Engineer: The target is ThiS, a sulfur carrier protein from Gammaproteobacteria, and the binder is an antibody Fv.

Target sequence: MEVLVNGETKQVSSDTLQSLLKELAFEGDFAVAVNSEFVPRSLYAEQAIQSGDQIDVLSPIAGG

Starting design: VH: EVQLVESGAEVKKPGSSVKVSCKASGYTSGILVIHWVRQAPGQGLEWMGGIIVQIEAAYYAQKFQGRVTITADESTSTAYMELSSLRSEDTAVYYCARQDFPGPRALDVWGQGTTVTVSS VL: QSALTQPASVSGSLGQSVTISCTGTSSDVGGSGKISWYQQHPGKAPNLMIYETTRQSGVSNRFSGSKSGNTASLTISGLQAEDEADYYCSSIDRNGRAVFGGGTKLTVL

Predicted complex (target, then binder):
């Protein structure tokens, strides 16, 4: 499926936020929002990802 | 409206440390991203680092790595910047500023600034 | 340490237009870069005026932002005395790291 990650189109196979973040190799501490709504780390596994979703990641430690 | 209120002016001796606070209020997002920017007299703006308050993830400009420590207390919505081994060239106004997240990658709210004077 | 280059000063007469440039890399300005513009009056904190081409709330339509290649520009039309200030461009990357231009002093003649 296609999603927007930090404004760039990405082809991804993951359907949860947790698996998406691993697929895209985000490591360390970061903040994430899905469709302009902040998602706390405790909810990553429960957050479904659909085609066309907008994912914003702020990752201060360079990992990806 | 989002507001940032900084601690009062400081006068310090060379070799000492200073810790400036920045208290945020009025934000509605679940996250607060605070940056620290300083300005020496007659000079431009210089970014020092930032912090994602809710996860206590701090990050620093290379120039300040090892001398600056940025921390936060989520329960009071307050960020802190501590600069150690002070020298006269550290005399500056120290601003805190907010980056909205998610949102434009810009500093949309600024504190009024904290004047730090380092003199012998 | 700044990767963003601005002219040190610009000037214009009341009612005229001026343009302040901000040149950097494709990562700071051009390609994936996002530029913001700040106005600072003496003794005051900087104030966000424009993010890319979008004016912030309360900012006069006399202020406009544009970008071509690796150069962003702030254009101020219909100059007024209150426009006399220092202007900074800035870029914040996806890791939250910021850089500022050296600043431009605008003098209104």
């Amino acid at each position: 499926m296609e999603v927007l990650v930090n404004g760039e189109t990405k082809q991804v196979s993951s359907d949860t936020l947790q698996s998406l973040l691993k697929e895209l190799a985000f490591e360390g501490d970061f903040a994430v929002a899905v469709n302009s709504e902040f998602v706390p780390r405790s909810l990553y596994a429960e957050q479904a990802i659909q085609s066309g979703d907008q994912i914003d990641v702020l990752s201060p430690i360079a990992g990806g | 409206e989002v507001q940032l209120v900084e601690s009062g002016a400081e006068v310090k001796k060379p070799g000492s440390s200073v810790k400036v606070s920045c208290k945020a209020s009025g934000y509605t997002s679940g996250i607060l991203v605070i940056h620290w920017v300083r300005q020496a007299p007659g000079q431009g703006l210089e970014w020092m680092g930032g912090i994602i308050v809710q996860i206590e993830a701090a990050y620093y400009a290379q120039k300040f790595q090892g001398r600056v420590t940025i921390t936060a207390d989520e329960s009071t919505s307050t960020a802190y910047m501590e600069l150690s081994s002070l020298r006269s060239e550290d005399t500056a106004v120290y601003y805190c500023a907010r980056q909205d997240f998610p949102g434009p990658r810009a500093l949309d709210v600024w504190g009024q600034g904290t004047t730090v004077t380092v003199s012998s | 340490q700044s990767a963003l280059t601005q002219p040190a000063s610009v000037s214009g007469s009341l009612g005229q237009s001026v343009t302040i440039s901000c040149t950097g890399t494709s990562s700071d300005v051009g390609g994936s870069g996002k530029i913001s513009w700040y106005q600072q009056h003496p003794g005051k904190a900087p104030n966000l005026m424009i993010y890319e081409t979008t004016r912030q709330s309360g900012v006069s339509n006399r202020f406009s932002g544009s970008k071509s290649g690796n150069t962003a520009s702030l254009t101020i039309s219909g100059l007024q005395a209150e426009d006399e200030a220092d202007y900074y461009c800035s870029s914040i990357d996806r890791n939250g790291r910021a850089v500022f231009g050296g600043g431009t002093k605008l003098t209104v003649l």

Where is the site?

Analyst: It covers ThiS strand residues Ala31, Val32, Ala33, Asp56 and Leu58, and loop residues Asp29, Phe30, Ser36 to Phe38, and Ser59 to Ile61. All structures and outcomes here are computed predictions, untested by experiment. Numbering is sequential along each chain; binder residues carry VH or VL, and unlabelled residues belong to ThiS.

Engineer: Call the best design so far the template. VH Ile52 rests against Leu58 and Pro60. VH I52L: keep or toss?

Analyst: Either. Predicted binding is about the same, so the template stays. Leucine reaches the same residues, suggesting that both aliphatic shapes fit.

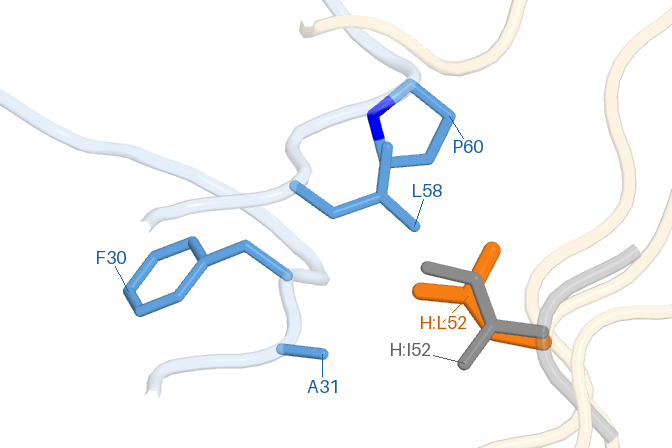
VH I52L, with the old side chain gray, the new one orange, and target Phe30, Ala31, Leu58 and Pro60 blue. Here and below, any dashes link polar atoms that lie close in one sampled model; the description keeps to bonds found in a majority of the models.

Engineer: VL Arg94 lies against Asn6 and hydrogen-bonds to its backbone. Does VL R94T favour or disfavour binding?

Analyst: It favours predicted binding, and this variant becomes the template. Threonine still touches Asn6 but trades that hydrogen bond for one between its own backbone and that of Ser59. The shorter side chain may let the loop settle closer.

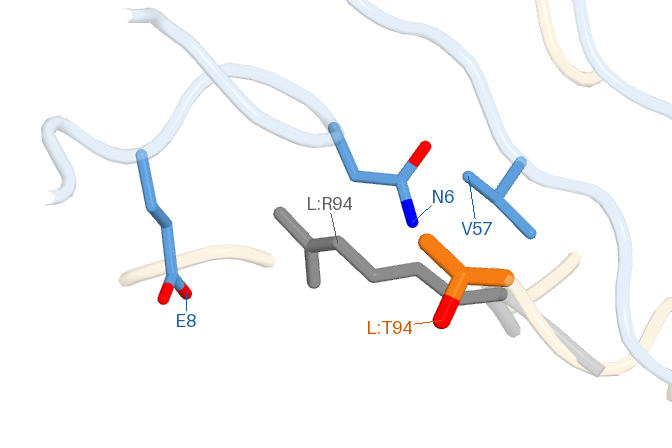
VL R94T with target Asn6, Glu8 and Val57.

Engineer: VH Ala57 grazes Asp29 and Pro60, and VL Gly96 hardly reaches Leu58. Should I expect VH A57L with VL G96L to change binding?

Analyst: Yes, for the better in the prediction, and both enter the template. Each leucine makes those marginal contacts firm, while VH Ile31 gains Leu58 and VH Phe101 loses Val57. Filling gaps around nonpolar Leu58 and Pro60 probably helps, though neither mutation can take the credit alone.

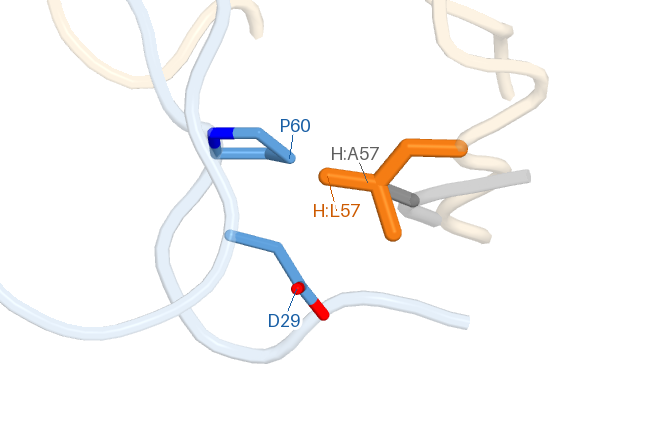
VH A57L with target Asp29 and Pro60.

Engineer: VH Gly30 skims Ser36 and Phe38, while VH Asp100 and VH Arg105 make no lasting contact. VH G30R, D100E and R105Y together: keep or toss?

Analyst: Keep; computed binding improves, and all three carry forward. The arginine only skims the same residues, the glutamate and tyrosine stay off the target, and VH Ser29 loses a hydrogen bond to the Ser36 backbone. The contacts don't explain this gain.

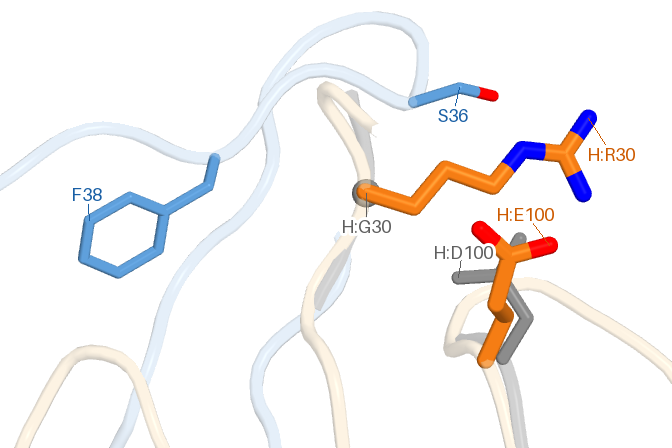
VH G30R and D100E with target Ser36 and Phe38.

Engineer: VH Tyr59 sits on Pro60, VH Pro102 meets Ser36 and Asp56, and VL Asn95 brushes Ser59, Pro60 and Ile61. Do VH Y59I, VH P102T and VL N95L favour binding?

Analyst: They strongly disfavour predicted binding, so the template stands. The isoleucine retains Pro60, the leucine meets Pro60 and Ala62, and VH Ile52 gains Ala31. However, the threonine loses Asp56 and VH Ile31 loses Leu58. Giving up proline's rigidity or tyrosine's broad ring could be costly, but the effects aren't separated.

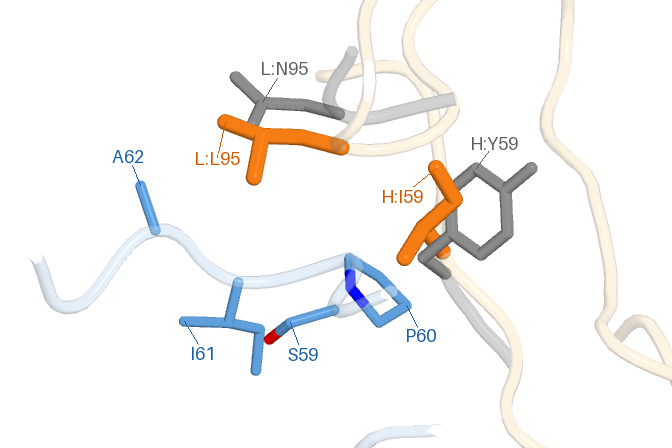
VL N95L and VH Y59I with target Ser59, Pro60, Ile61 and Ala62.

Engineer: Back to VH Ile52, on Leu58 and Pro60. Would VH I52Y leave binding intact?

Analyst: It changes modelled binding for the worse, so isoleucine stays. Tyrosine adds Ala31 and Ser59 to those contacts, but VL Leu96 comes off Leu58. The ring may crowd a space that isoleucine or leucine shares comfortably with its neighbours.

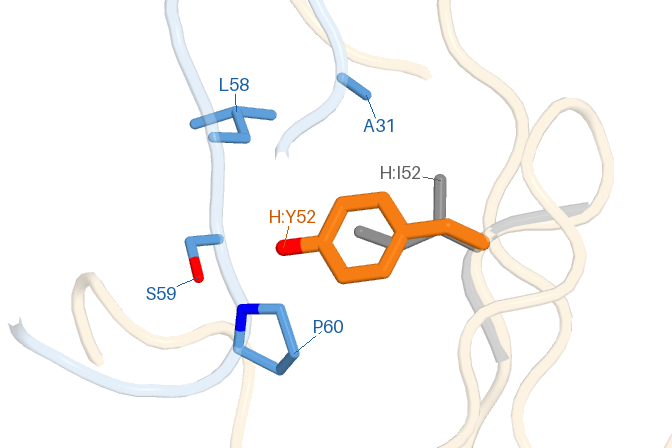
VH I52Y with target Ala31, Leu58, Ser59 and Pro60.

Engineer: VH Arg30 grazes Ser36 and Phe38, and VL Leu96 leans on Leu58. Reverting both, with VH R30G and VL L96G: keep or toss?

Analyst: Toss; predicted binding worsens. VH Gly30 has no stable contact and VL Gly96 scarcely reaches Leu58. VH Ser29 loses the template's backbone hydrogen bond with Phe38, and VH Ile31 loses Ala31 and Val32. Gains elsewhere, including VH Val33 on Leu58, apparently don't offset the lost packing and glycine's flexibility.

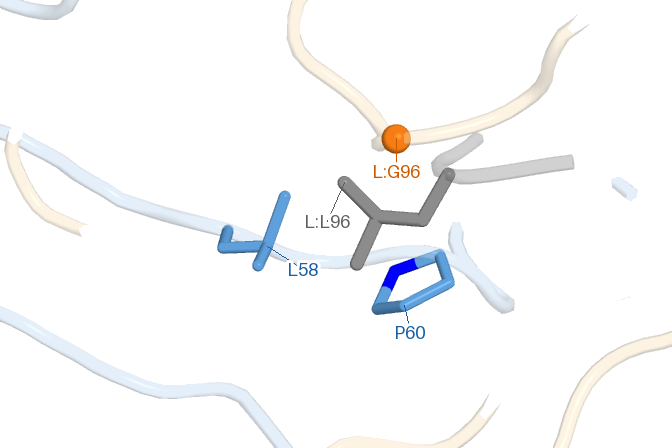
VL L96G with target Leu58 and Pro60.

Engineer: VH Ile31 nestles among Ala31, Val32, Ala33, Phe38 and Leu58. Does VH I31L favour or disfavour binding?

Analyst: It sharply disfavours computed binding and is dropped. Leucine loses only Val32, which hardly explains so large a fall. Since the two side chains are isomers, isoleucine's branch next to the backbone may be what suits this surface.

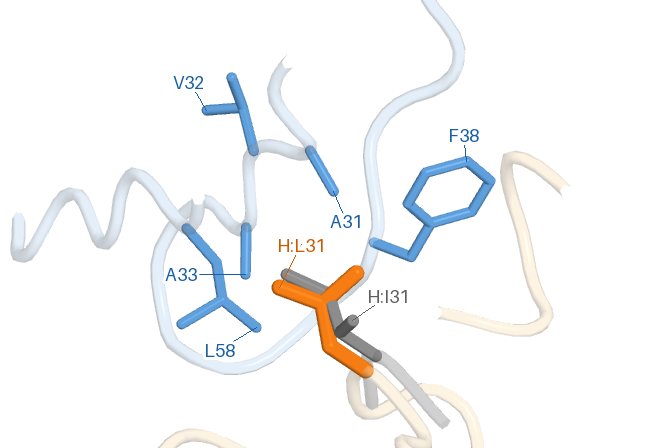
VH I31L with target Ala31, Val32, Ala33, Phe38 and Leu58.

Engineer: VH Gln54 lies against Phe38, and VL Asn95 lightly touches Ser59 through Ile61. Should VH Q54V with VL N95Y change binding?

Analyst: Yes, the prediction is worse, and neither is kept. Valine holds Phe38 and tyrosine covers Pro60 and Ala62, but VH Ile31 loses Ala33 and Leu58, and VH Ile55 loses Phe38. Bulk at VL position 95 may tilt the binder, as the earlier leucine also hints, though neither change there comes alone.

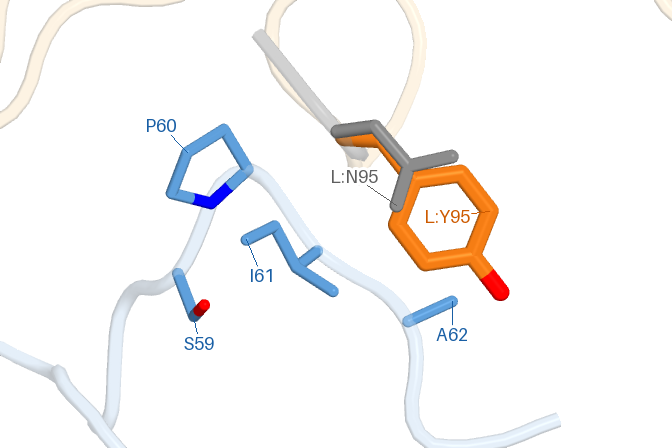
VL N95Y with target Ser59, Pro60, Ile61 and Ala62.

Engineer: VH Arg30 skims Ser36 and Phe38, while VH Ile31 spans Ala31 to Ala33, Phe38 and Leu58. VH R30S with I31M: keep or toss?

Analyst: Toss; expected binding is far worse. Serine makes no steady contact, and methionine retains only Phe38. VH Ser29, VH Gln54 and VH Ile55 all lose their hold on Phe38, while VH Phe101 takes over Ala31 to Ala33. Unbranched, flexible methionine probably anchors the loop poorly.

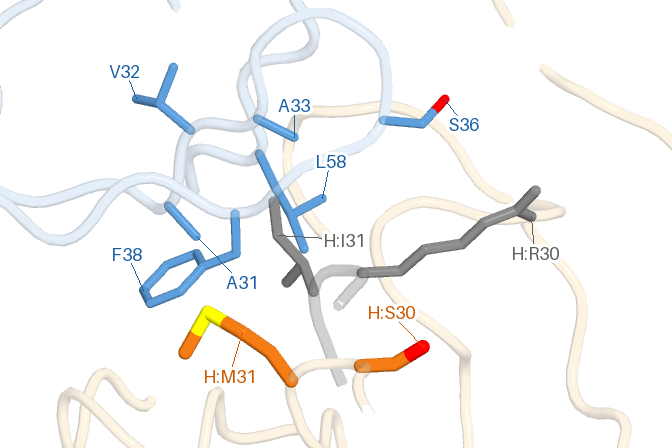
VH I31M and R30S with target Ala31 to Ala33, Ser36, Phe38 and Leu58.

Engineer: With VH Ile31 on that same nonpolar patch, does VH I31F alone favour binding?

Analyst: It heavily disfavours predicted binding, so the template holds. Phenylalanine reaches only Ala31 and Phe38, and Phe38 loses both its hydrogen bond with VH Ser29 and its contact with VH Gln54. The ring seems too bulky to let the loop lie close.

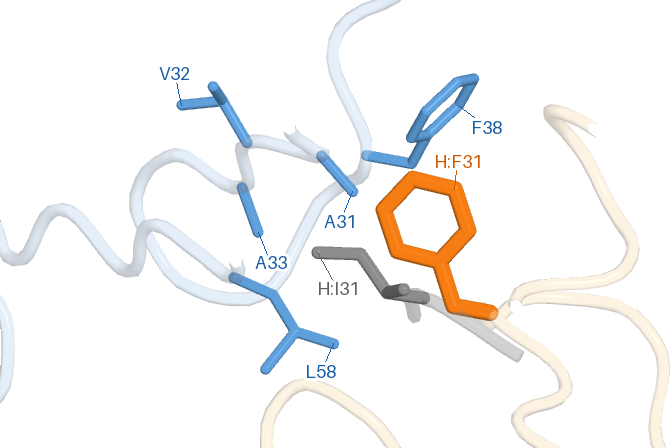
VH I31F with target Ala31, Val32, Ala33, Phe38 and Leu58.

Engineer: VH Ile55 presses against Phe30, Ala31 and Phe38. Would VH I55N leave binding intact?

Analyst: No, modelled binding weakens, and the mutation is dropped. Asparagine exchanges that packing for a hydrogen bond to the Phe30 backbone, and VH Ile52 picks up Ala31. The polar bond probably repays only part of the lost hydrophobic contact.

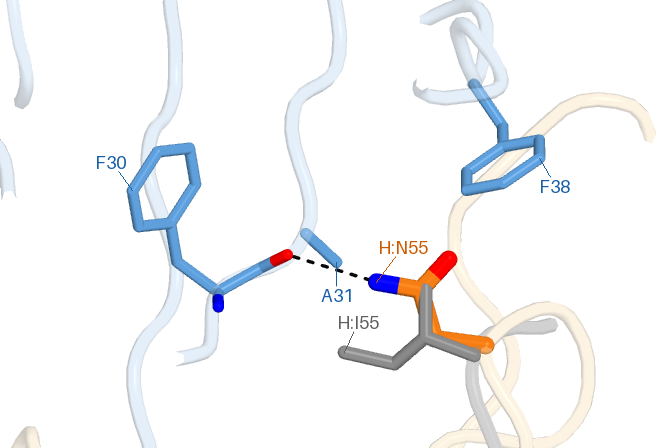
VH I55N with target Phe30, Ala31 and Phe38.

Engineer: VH Val53 has no regular target contact, VH Leu57 covers Asp29 and Pro60, and VL Leu96 meets Leu58. VH V53L, VH L57A and VL L96G: keep or toss?

Analyst: Toss; predicted binding falls steeply. VH Leu53 stays off the target, while the alanine only grazes Asp29 and the glycine Leu58. VH Ser29 loses its Phe38 bond, and VH Ile31 cedes Ala31 and Val32 to VH Phe101. The two removed leucines likely brace the interface, though VH V53L may contribute to the fall.

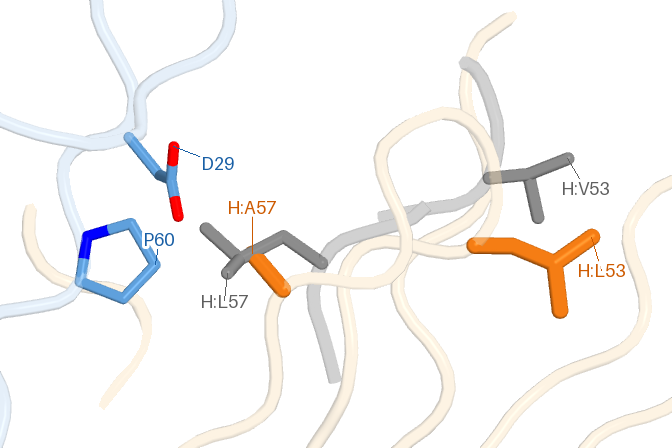
VH L57A and V53L with target Asp29 and Pro60.

Engineer: Returning to VH Ile55, against Phe30, Ala31 and Phe38, does VH I55L favour or disfavour binding?

Analyst: It greatly disfavours computed binding, so isoleucine remains. Leucine keeps only Phe30, and the binder shifts. Again the VH Ser29 bond breaks and VH Phe101 replaces VH Ile31 on Ala31 and Val32. Leucine fares worse than polar asparagine, so shape appears to matter beyond hydrophobicity.

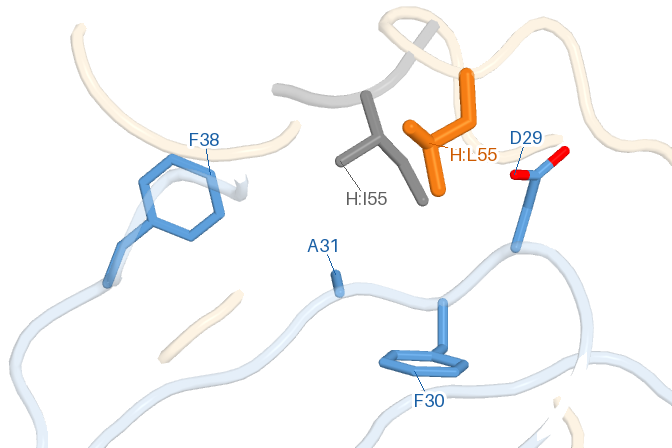
VH I55L with target Asp29, Phe30, Ala31 and Phe38.

Engineer: VH Arg30 brushes Ser36 and Phe38, VH Ile31 fills its patch between Phe38 and Leu58, and VH Pro102 touches Ser36 and Asp56. Should VH R30S, I31D and P102L change binding?

Analyst: Yes, much for the worse in the prediction, and none is kept. The binder can't be placed reliably, so there are no new contacts to describe. Burying aspartate's charge on a nonpolar patch is a plausible cause, but it isn't isolated.

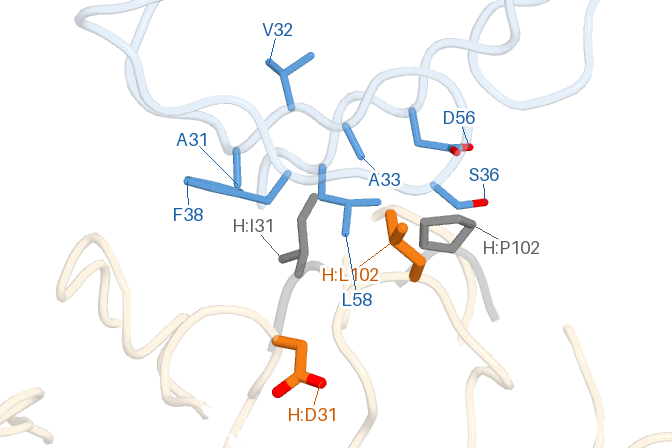
VH P102L and I31D with target Ala31 to Ala33, Ser36, Phe38, Asp56 and Leu58.

Engineer: VH Ser29 shares a backbone hydrogen bond with Phe38, near VH Ile31 on Ala31 to Ala33, Phe38 and Leu58. VH S29H with I31S: keep or toss?

Analyst: Toss; expected binding is much weaker. The binder moves, histidine finds no lasting contact, and the new serine just brushes Phe38, which VH Ile55 loses. Serine is probably too small and polar to replace isoleucine, although histidine may share the blame.

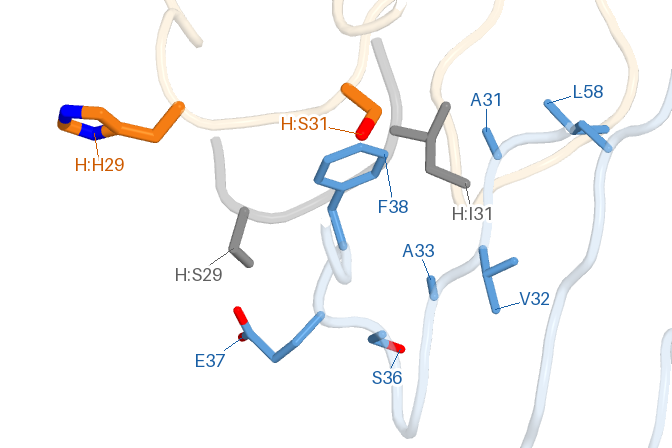
VH I31S and S29H with target Ala31 to Ala33, Ser36 to Phe38, and Leu58.

Engineer: VH Ile55 contacts Phe30, Ala31 and Phe38, while VL Arg97 has no steady partner on ThiS. Does VH I55F with VL R97W favour binding?

Analyst: The pair strongly disfavours predicted binding and is dropped. Phenylalanine keeps Phe30 and Ala31 but misses Phe38, and tryptophan stays unengaged. VH Ser29 loses its bond, and VH Ile31 loses Ala31 and Val32. The resemblance to VH I55L suggests another misfit at that position, without clearing the tryptophan.

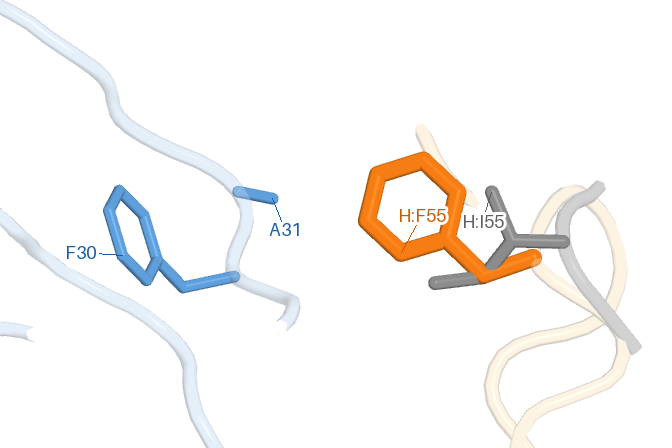
VH I55F with target Phe30 and Ala31, the old binder laid onto the new pose.

Engineer: Which design is best overall?

Analyst: The template carrying VH G30R, A57L, D100E and R105Y with VL R94T and G96L. Its predicted binding is far better than the starting design's, and its interface is modelled confidently.

Final design: VH: EVQLVESGAEVKKPGSSVKVSCKASGYTSRILVIHWVRQAPGQGLEWMGGIIVQIELAYYAQKFQGRVTITADESTSTAYMELSSLRSEDTAVYYCARQEFPGPYALDVWGQGTTVTVSS VL: QSALTQPASVSGSLGQSVTISCTGTSSDVGGSGKISWYQQHPGKAPNLMIYETTRQSGVSNRFSGSKSGNTASLTISGLQAEDEADYYCSSIDTNLRAVFGGGTKLTVL

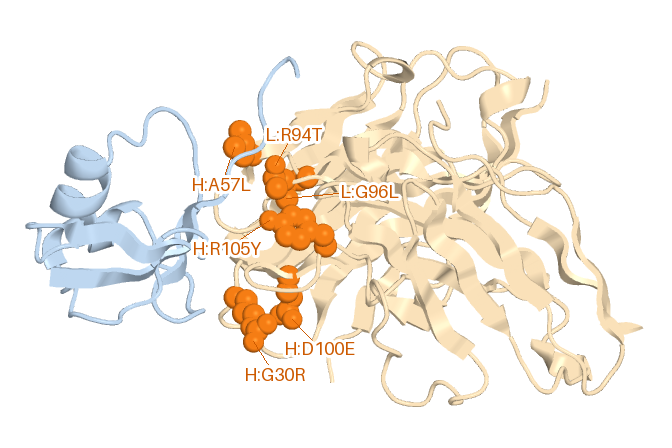
The final complex, with the target pale blue, the binder pale orange, and side chains that differ from the start as orange spheres.

Engineer: What does this target want from a binder?

Analyst: The predictions favour closely fitted aliphatic side chains, above all two isoleucines. VH Ile31 covers Ala31 to Ala33, Phe38 and Leu58, and VH Ile55 meets Phe30, Ala31 and Phe38. VH Gln54 and the backbone hydrogen bond from VH Ser29 complete the hold on Phe38.

Around Leu58 and Pro60, they favour isoleucine or leucine at VH position 52, the pair VH Leu57 and VL Leu96, and threonine over arginine at VL position 94. The best design also retains VH Tyr59 on Pro60, VH Phe101 on Asp56 and Leu58, and VH Pro102 on Ser36 and Asp56.

They argue against replacing VH Ile31 or VH Ile55, even with leucine, against tyrosine at VH position 52, and, less certainly, against shrinking the added leucines or enlarging VL Asn95. Extra contacts elsewhere don't appear to make up for disturbing the fit around Ala31 and Phe38.